Our starting design is a helical minibinder of 65 residues, modelled against a stress-response A/B barrel domain-containing protein from Mycobacteriales.

Here is the target: MPVIHVVTFTFAPDVADEVMADLGAALDDFAPRTGAIRYYHGPDIGVRDGNAHYAVTAVFEGRNAFLDYISDPEHLRLIRDKVAPHLQSRSAVQFDVAPDGFNSPRDAAVFGSAR

And here is the binder: SETPEEIEARNYRIFLRRFKEAVARSKNANEAMALVEKLAREEVGDEEDYEDILEMARYALPGSI

Backbone model:
């Protein structure tokens, strides 16, 4: 059963723009090795007050793929080096998706629509 | 005498085994973290090695991206 992972980060108020750019570059490099079906990340678009600063959202084929991701040594090093030194708060959730995968026509087209 | 790379690899293998065990037996990340702490302490006598394993668990459970 596919798992959707959502996490948001709020960094310290004085965090340099370079920190978020460096994190984004590291996540772009890591993305192909995450095991995720989908892997998205980026800064908040800045149109609402009180939002977190940065997010990762991903789709894994199952719970074991997600567990492999969070225990991956490259993932652990990324957190240690790029996130933890600047992090003020983190909020996250993972939830299961129905066995036919995705309810979006776009996701069906990406994975090849079954008839 | 182990190299630093061999120590890191051994500590990672211990972390991964205990992490999977703890997740399987816990209702949430706090319980899983507490169980990793207990299991790693029982298995590993060297304080530096124990702290390496805890750091990995801390990033995997409450600090993951």
């Amino acid at each position: 059963m596919p798992v959707i992972h959502v996490v948001t980060f709020t960094f310290a108020p004085d965090v340099a723009d370079e920190v978020m750019a460096d994190l984004g570059a590291a996540l772009d490099d890591f993305a192909p090795r995450t095991g995720a079906i989908r892997y998205y990340h980026g800064p908040d678009i800045g149109v609402r007050d009180g939002n977190a600063h940065y997010a990762v959202t991903a789709v894994f084929e199952g719970r074991n793929a997600f567990l492999d991701y969070i225990s991956d040594p490259e993932h652990l090093r990324l957190i240690r080096d790029k996130v933890a030194p600047h992090l003020q708060s983190r909020s996250a959730v993972q939830f299961d998706v129905a066995p036919d995968g995705f309810n979006s026509p776009r996701d069906a087209a990406v994975f090849g629509s079954a008839r | 005498s182990e190299t630093p790379e061999e120590i890191e690899a051994r500590n990672y293998r211990i972390f991964l085994r205990r992490f999977k065990e703890a997740v399987a037996r816990s209702k949430n990340a706090n319980e899983a973290m507490a169980l990793v702490e207990k299991l790693a302490r029982e298995e590993v006598g060297d304080e530096e090695d124990y702290e390496d394993i805890l750091e990995m668990a801390r990033y995997a459970l409450p600090g993951s991206i």

On the binder's first helix, Tyr12, Phe15, Phe19 and Val23 lie along a largely helical stretch of the target, from Leu67 to Leu76. On its third helix, Met56 meets target Leu76, and Tyr59 covers target Ile79, Arg80 and Ala84. Binder Pro62 and Ser64 hydrogen-bond to target Arg90, and the last residue, Ile65, nestles against target Phe9, His75, Leu78 and Ile79.

However believable they seem, all the structures and binding effects here are computed, not measured.

## Mutant 1: position 63

We begin in the binder's tail with p.Gly63Met, and predicted affinity is lower. Glycine only grazes target Ile79 and Arg90, whereas methionine rests on Ile79, Ala84 and Leu87. That looks like a good hydrophobic match, so the contacts don't explain the loss.

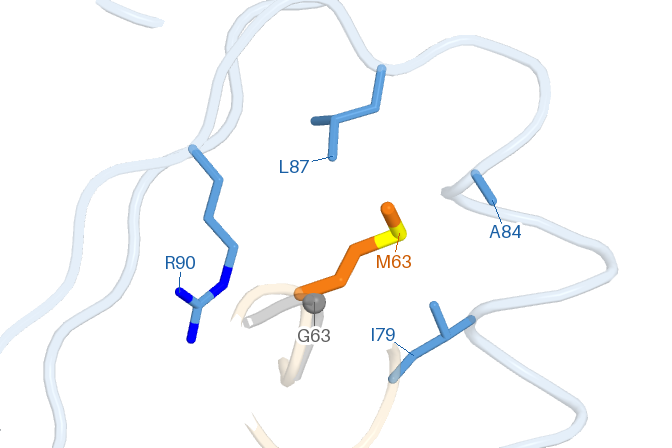
Here is p.Gly63Met, with the old residue gray, the new one orange, and target Ile79, Ala84, Leu87 and Arg90 blue. The close-ups each come from a single predicted structure, whose polar contacts are dashed; the text counts only contacts that most of the models share.

## Mutant 2: positions 16 and 63

With p.Leu16Ser/p.Gly63Glu, predicted affinity is again lower. Binder Leu16 only brushes target Ser71, and the mutant cannot be placed reliably. A charge beside target Ile79 may be unwelcome, or serine may weaken the first helix.

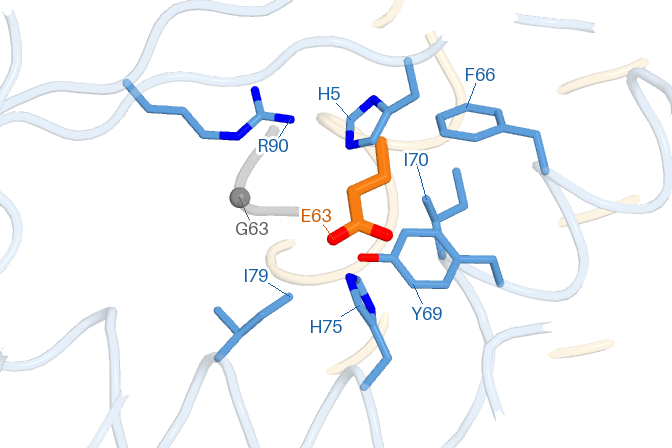
The change p.Gly63Glu is overlaid on the incumbent's pose, near target Ile70, His75, Ile79 and Arg90.

## Mutant 3: positions 59 and 61

The pair p.Tyr59Asp/p.Leu61Gln gives far lower predicted affinity, with no trustworthy pose. Binder Leu61 has no lasting target contact, so we might suspect the loss of the ring over target Ile79, Arg80 and Ala84, but either change could contribute.

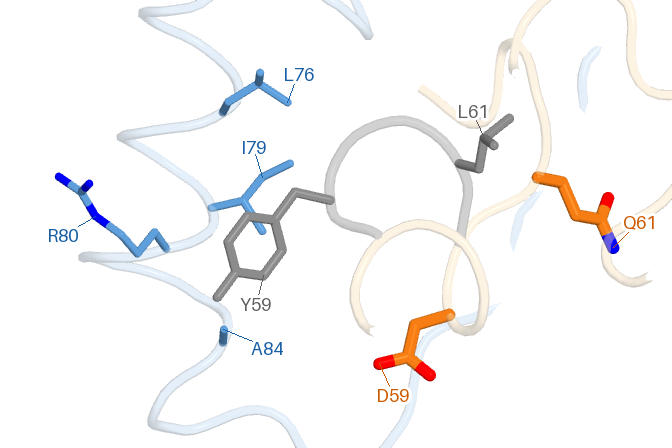
We see p.Tyr59Asp/p.Leu61Gln superimposed on the incumbent's pose, with target Leu76, Ile79, Arg80 and Ala84.

## Mutant 4: position 60

Predicted affinity is far lower for p.Ala60Trp. The small alanine on the third helix lightly touches target Ile70, Ser71 and Leu76. The mutant's placement is uncertain, but there is probably too little room here for an indole ring.

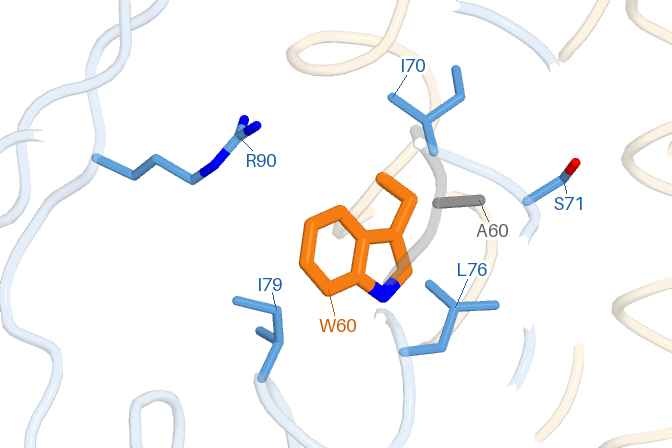
This view shows p.Ala60Trp among target Ile70, Ser71, Leu76, Ile79 and Arg90.

## Mutant 5: positions 61 and 64

Next, p.Leu61Phe/p.Ser64Tyr lowers predicted affinity. Neither residue at binder position 61 holds on to the target. Ser64 leans on target Ile70 and hydrogen-bonds to Arg90 through both backbone and side chain, while tyrosine simply lies against target Leu87 and Arg90. Giving up those bonds may be the cost.

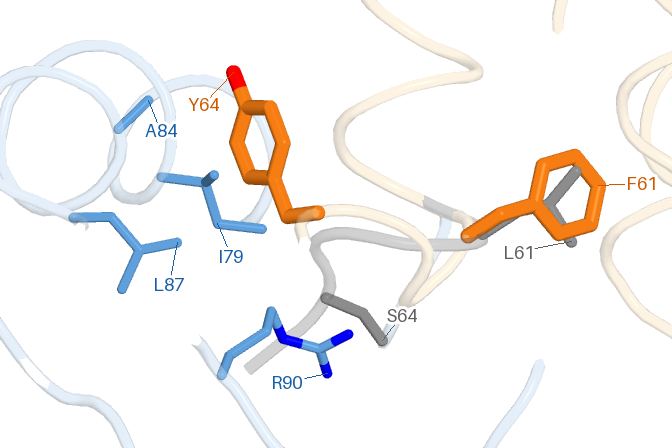
For p.Leu61Phe/p.Ser64Tyr, the old binder is overlaid on the new pose, beside target Ile79, Ala84, Leu87 and Arg90.

## Mutant 6: position 12

On the first helix, p.Tyr12His brings lower predicted affinity. Histidine keeps the hydrogen bond to target Ser71's backbone and the contact with Pro73. Farther away, however, binder Pro62 and Ser64 lose their bonds to target Arg90, perhaps because the whole binder sits a little differently.

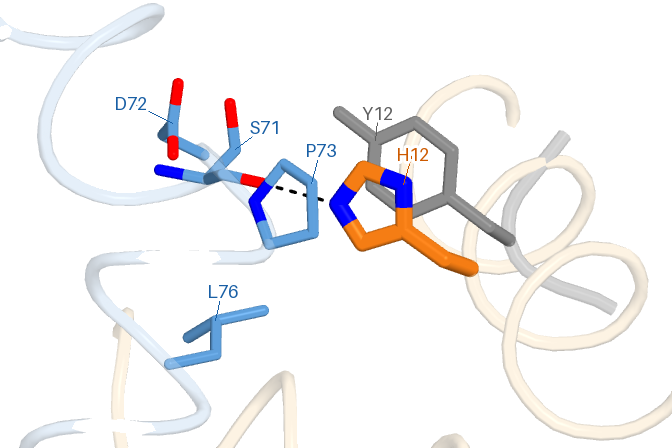
Target Ser71, Asp72, Pro73 and Leu76 surround p.Tyr12His.

## Mutant 7: positions 6 and 62

With p.Glu6Gln/p.Pro62Phe, predicted affinity is higher, and this mutant replaces the starting design as the incumbent. Binder position 6 has no stable contact before or after, and Phe62 keeps proline's backbone bond to target Arg90. The contacts offer no explanation, and we cannot credit either change alone.

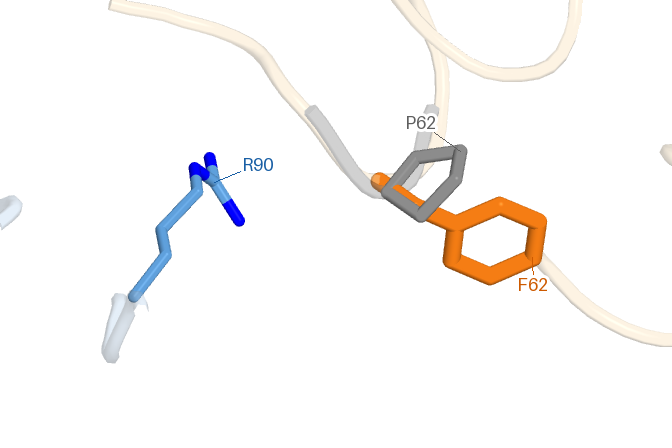
Here p.Pro62Phe appears with target Arg90.

## Mutant 8: positions 18 and 23

Predicted affinity is far higher with p.Arg18Phe/p.Val23Thr, so both changes join the incumbent. Neither residue at binder position 18 engages the target steadily, and threonine, branched like valine, still sits on target Leu67. Binder Phe19 now reaches that leucine too, while binder Lys20 loses a salt bridge to target Asp68. The first helix may be settling more snugly, through either change or both.

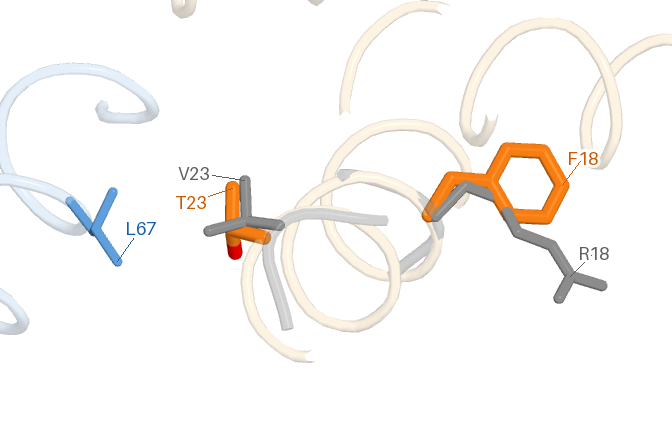
The pair p.Arg18Phe/p.Val23Thr is drawn with target Leu67.

## Mutant 9: position 60

Now p.Ala60Met makes predicted affinity far lower. Alanine fits close by target Ile70, Ser71 and Leu76, but methionine yields no dependable pose. As with tryptophan, crowding seems likely, even though this side chain can bend.

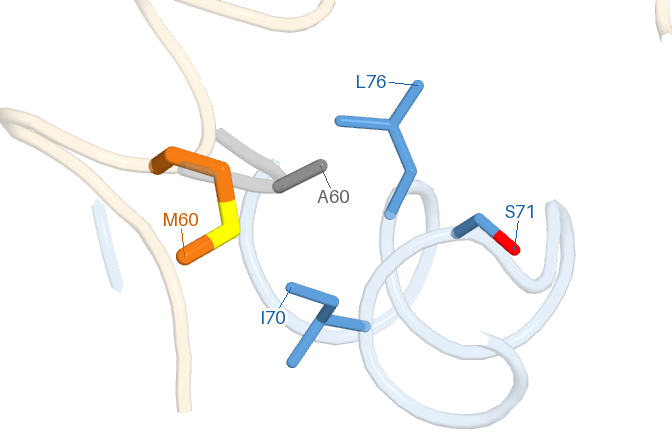
We see p.Ala60Met facing target Ile70, Ser71 and Leu76.

## Mutant 10: position 63

We return to p.Gly63Met, and this time predicted affinity is higher, so the change is kept. Glycine's glancing contacts give way to hydrophobic packing against target Ile79 and Ala84. Methionine also touches both in the starting design, where it loses. Its benefit therefore seems to depend on the intervening changes, though we cannot say which.

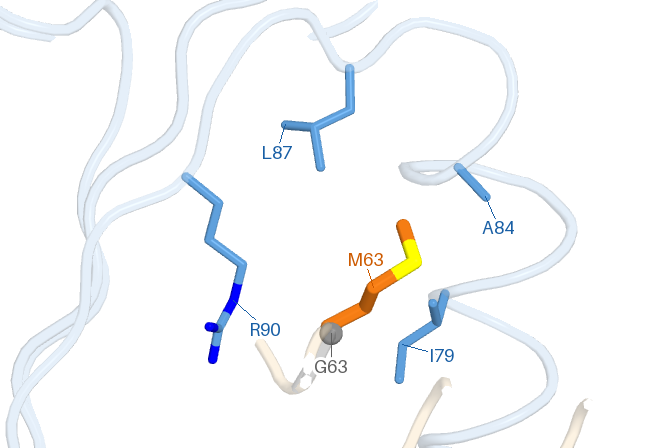
This is p.Gly63Met in the updated binder, near target Ile79, Ala84, Leu87 and Arg90.

## Mutant 11: positions 19 and 59

For p.Phe19Asp/p.Tyr59Phe, predicted affinity is far lower. Binder Phe59 preserves tyrosine's contacts with target Ile79, Arg80 and Ala84. At binder position 19, though, a ring spanning target Leu67, Ile70 and Ser71 becomes a short, charged group that hardly reaches Ser71. That is the likelier cause, although it is not tested alone.

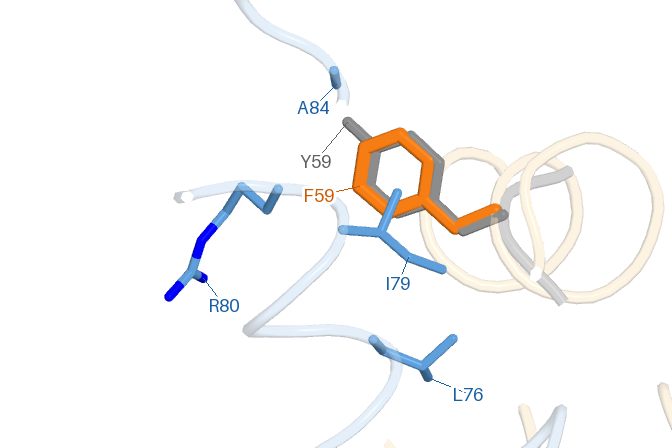
The change p.Tyr59Phe is shown against target Leu76, Ile79, Arg80 and Ala84.

## Mutant 12: positions 15 and 60

Combining p.Phe15Ala/p.Ala60Met leaves predicted affinity far lower and the pose unresolved. Removing the ring from target Ser71 and Leu76 may hurt, but methionine at binder position 60 already causes a large loss alone, so we learn little about Phe15.

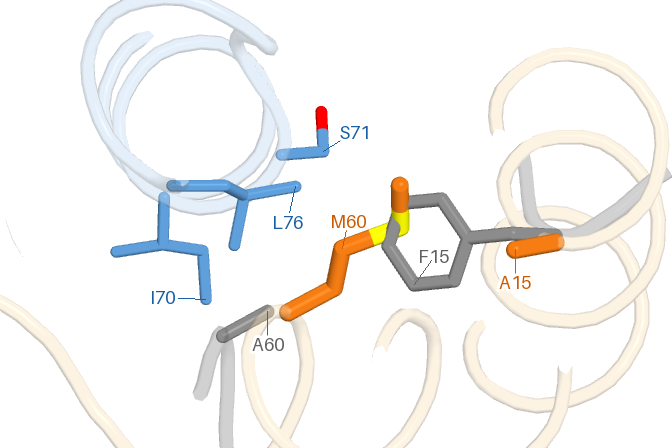
Target Ile70, Ser71 and Leu76 accompany p.Phe15Ala/p.Ala60Met.

## Mutant 13: position 59

With p.Tyr59Met, predicted affinity is essentially unchanged, and the incumbent keeps tyrosine. Methionine holds target Ile79 and Arg80 and trades Ala84 for Leu76. Elsewhere, binder Ile65 picks up target Val56, and binder Glu8 loses a salt bridge to target Arg80. Apparently a long nonpolar chain can stand in for the ring.

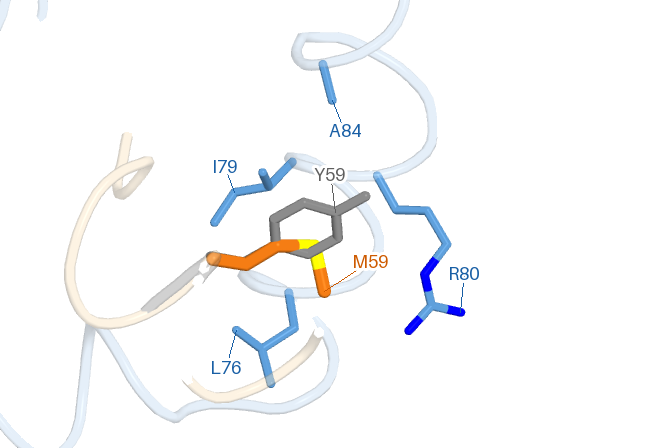
Here p.Tyr59Met lies by target Leu76, Ile79, Arg80 and Ala84.

## Mutant 14: positions 15 and 63

The pair p.Phe15Thr/p.Met63Leu sends predicted affinity far lower. Threonine fails to maintain the ring's contacts with target Ser71 and Leu76, and binder Thr23 slips off target Leu67. Binder Leu63 keeps target Ile79 but lets go of Ala84, while binder Ile65 gains target Val56. A loosened first helix is a plausible cause, though the leucine may share the blame.

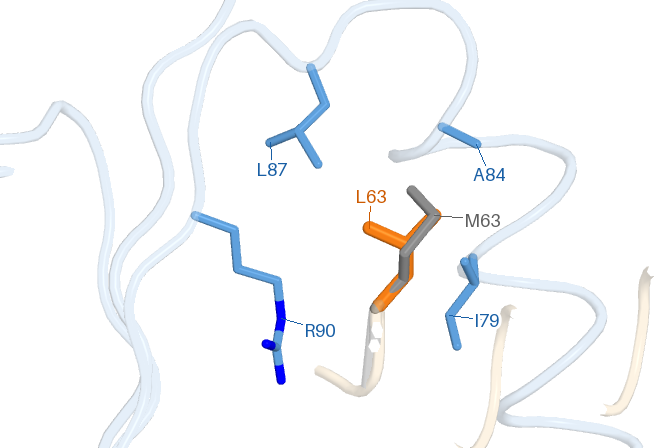
We see p.Met63Leu with target Ile79, Ala84, Leu87 and Arg90.

## Mutant 15: position 59

On its own, p.Tyr59Asp lowers predicted affinity. Aspartate still touches target Ile79, and both it and binder Glu55 form salt bridges to target Arg80, which binder Glu8 releases. But the ring's contact with target Ala84 goes, binder Tyr12 leaves target Leu76, and binder Met63 leaves target Ile79. The new charge pairs apparently don't repay the lost packing.

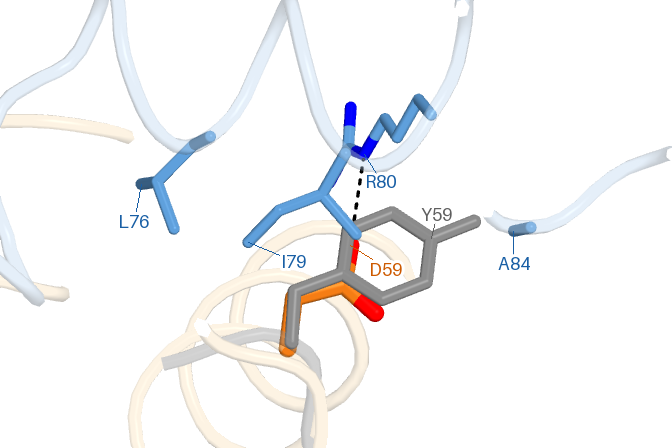
This view places p.Tyr59Asp beside target Leu76, Ile79, Arg80 and Ala84.

## Mutant 16: position 8

Predicted affinity stays about level with p.Glu8Asp, and the incumbent stands. The shorter side chain drops the salt bridge to target Arg80, which suggests that this pairing contributes little.

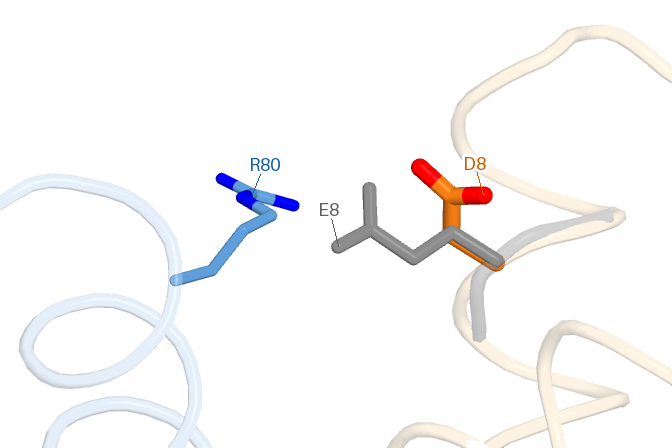
The change p.Glu8Asp is drawn with target Arg80.

## What the target wants

The best design is mutant 10, carrying p.Glu6Gln/p.Arg18Phe/p.Val23Thr/p.Pro62Phe/p.Gly63Met. Its interface is confidently modelled, and its predicted affinity is far higher than the starting design's.

Here is its sequence: SETPEQIEARNYRIFLRFFKEATARSKNANEAMALVEKLAREEVGDEEDYEDILEMARYALFMSI

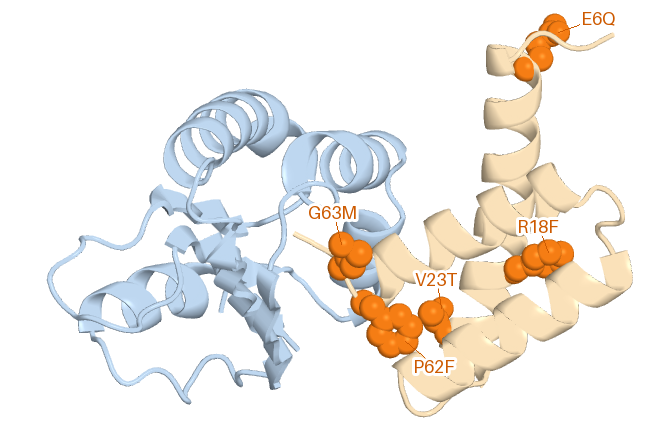
The whole complex shows the target in pale blue and the binder in pale orange, with side chains that differ from the start as orange spheres.

So what do the predictions favor? Along the first helix, they favor aromatic side chains at binder positions 12, 15 and 19, covering the target from Leu67 to Leu76, with tyrosine preferred over histidine at 12. Binder Phe18 with Thr23, and Gln6 with Phe62, are supported only as pairs.

On the third helix, they favor a sizeable hydrophobic residue, tyrosine or methionine, at binder position 59 over target Ile79, and a small alanine at 60. In the tail, binder Met63 helps in the later background, and Ser64 supplies hydrogen bonds to target Arg90. Binder Ile65, never varied, fills a hydrophobic site while its backbone bonds to target His5, Tyr69 and His75.

The predictions argue against bulk at binder position 60 and aspartate at 59. Less directly, they also warn against stripping the first helix of its rings or disturbing the tail's bonds to target Arg90. On this surface, well-fitted hydrophobic packing appears to be worth more than added salt bridges.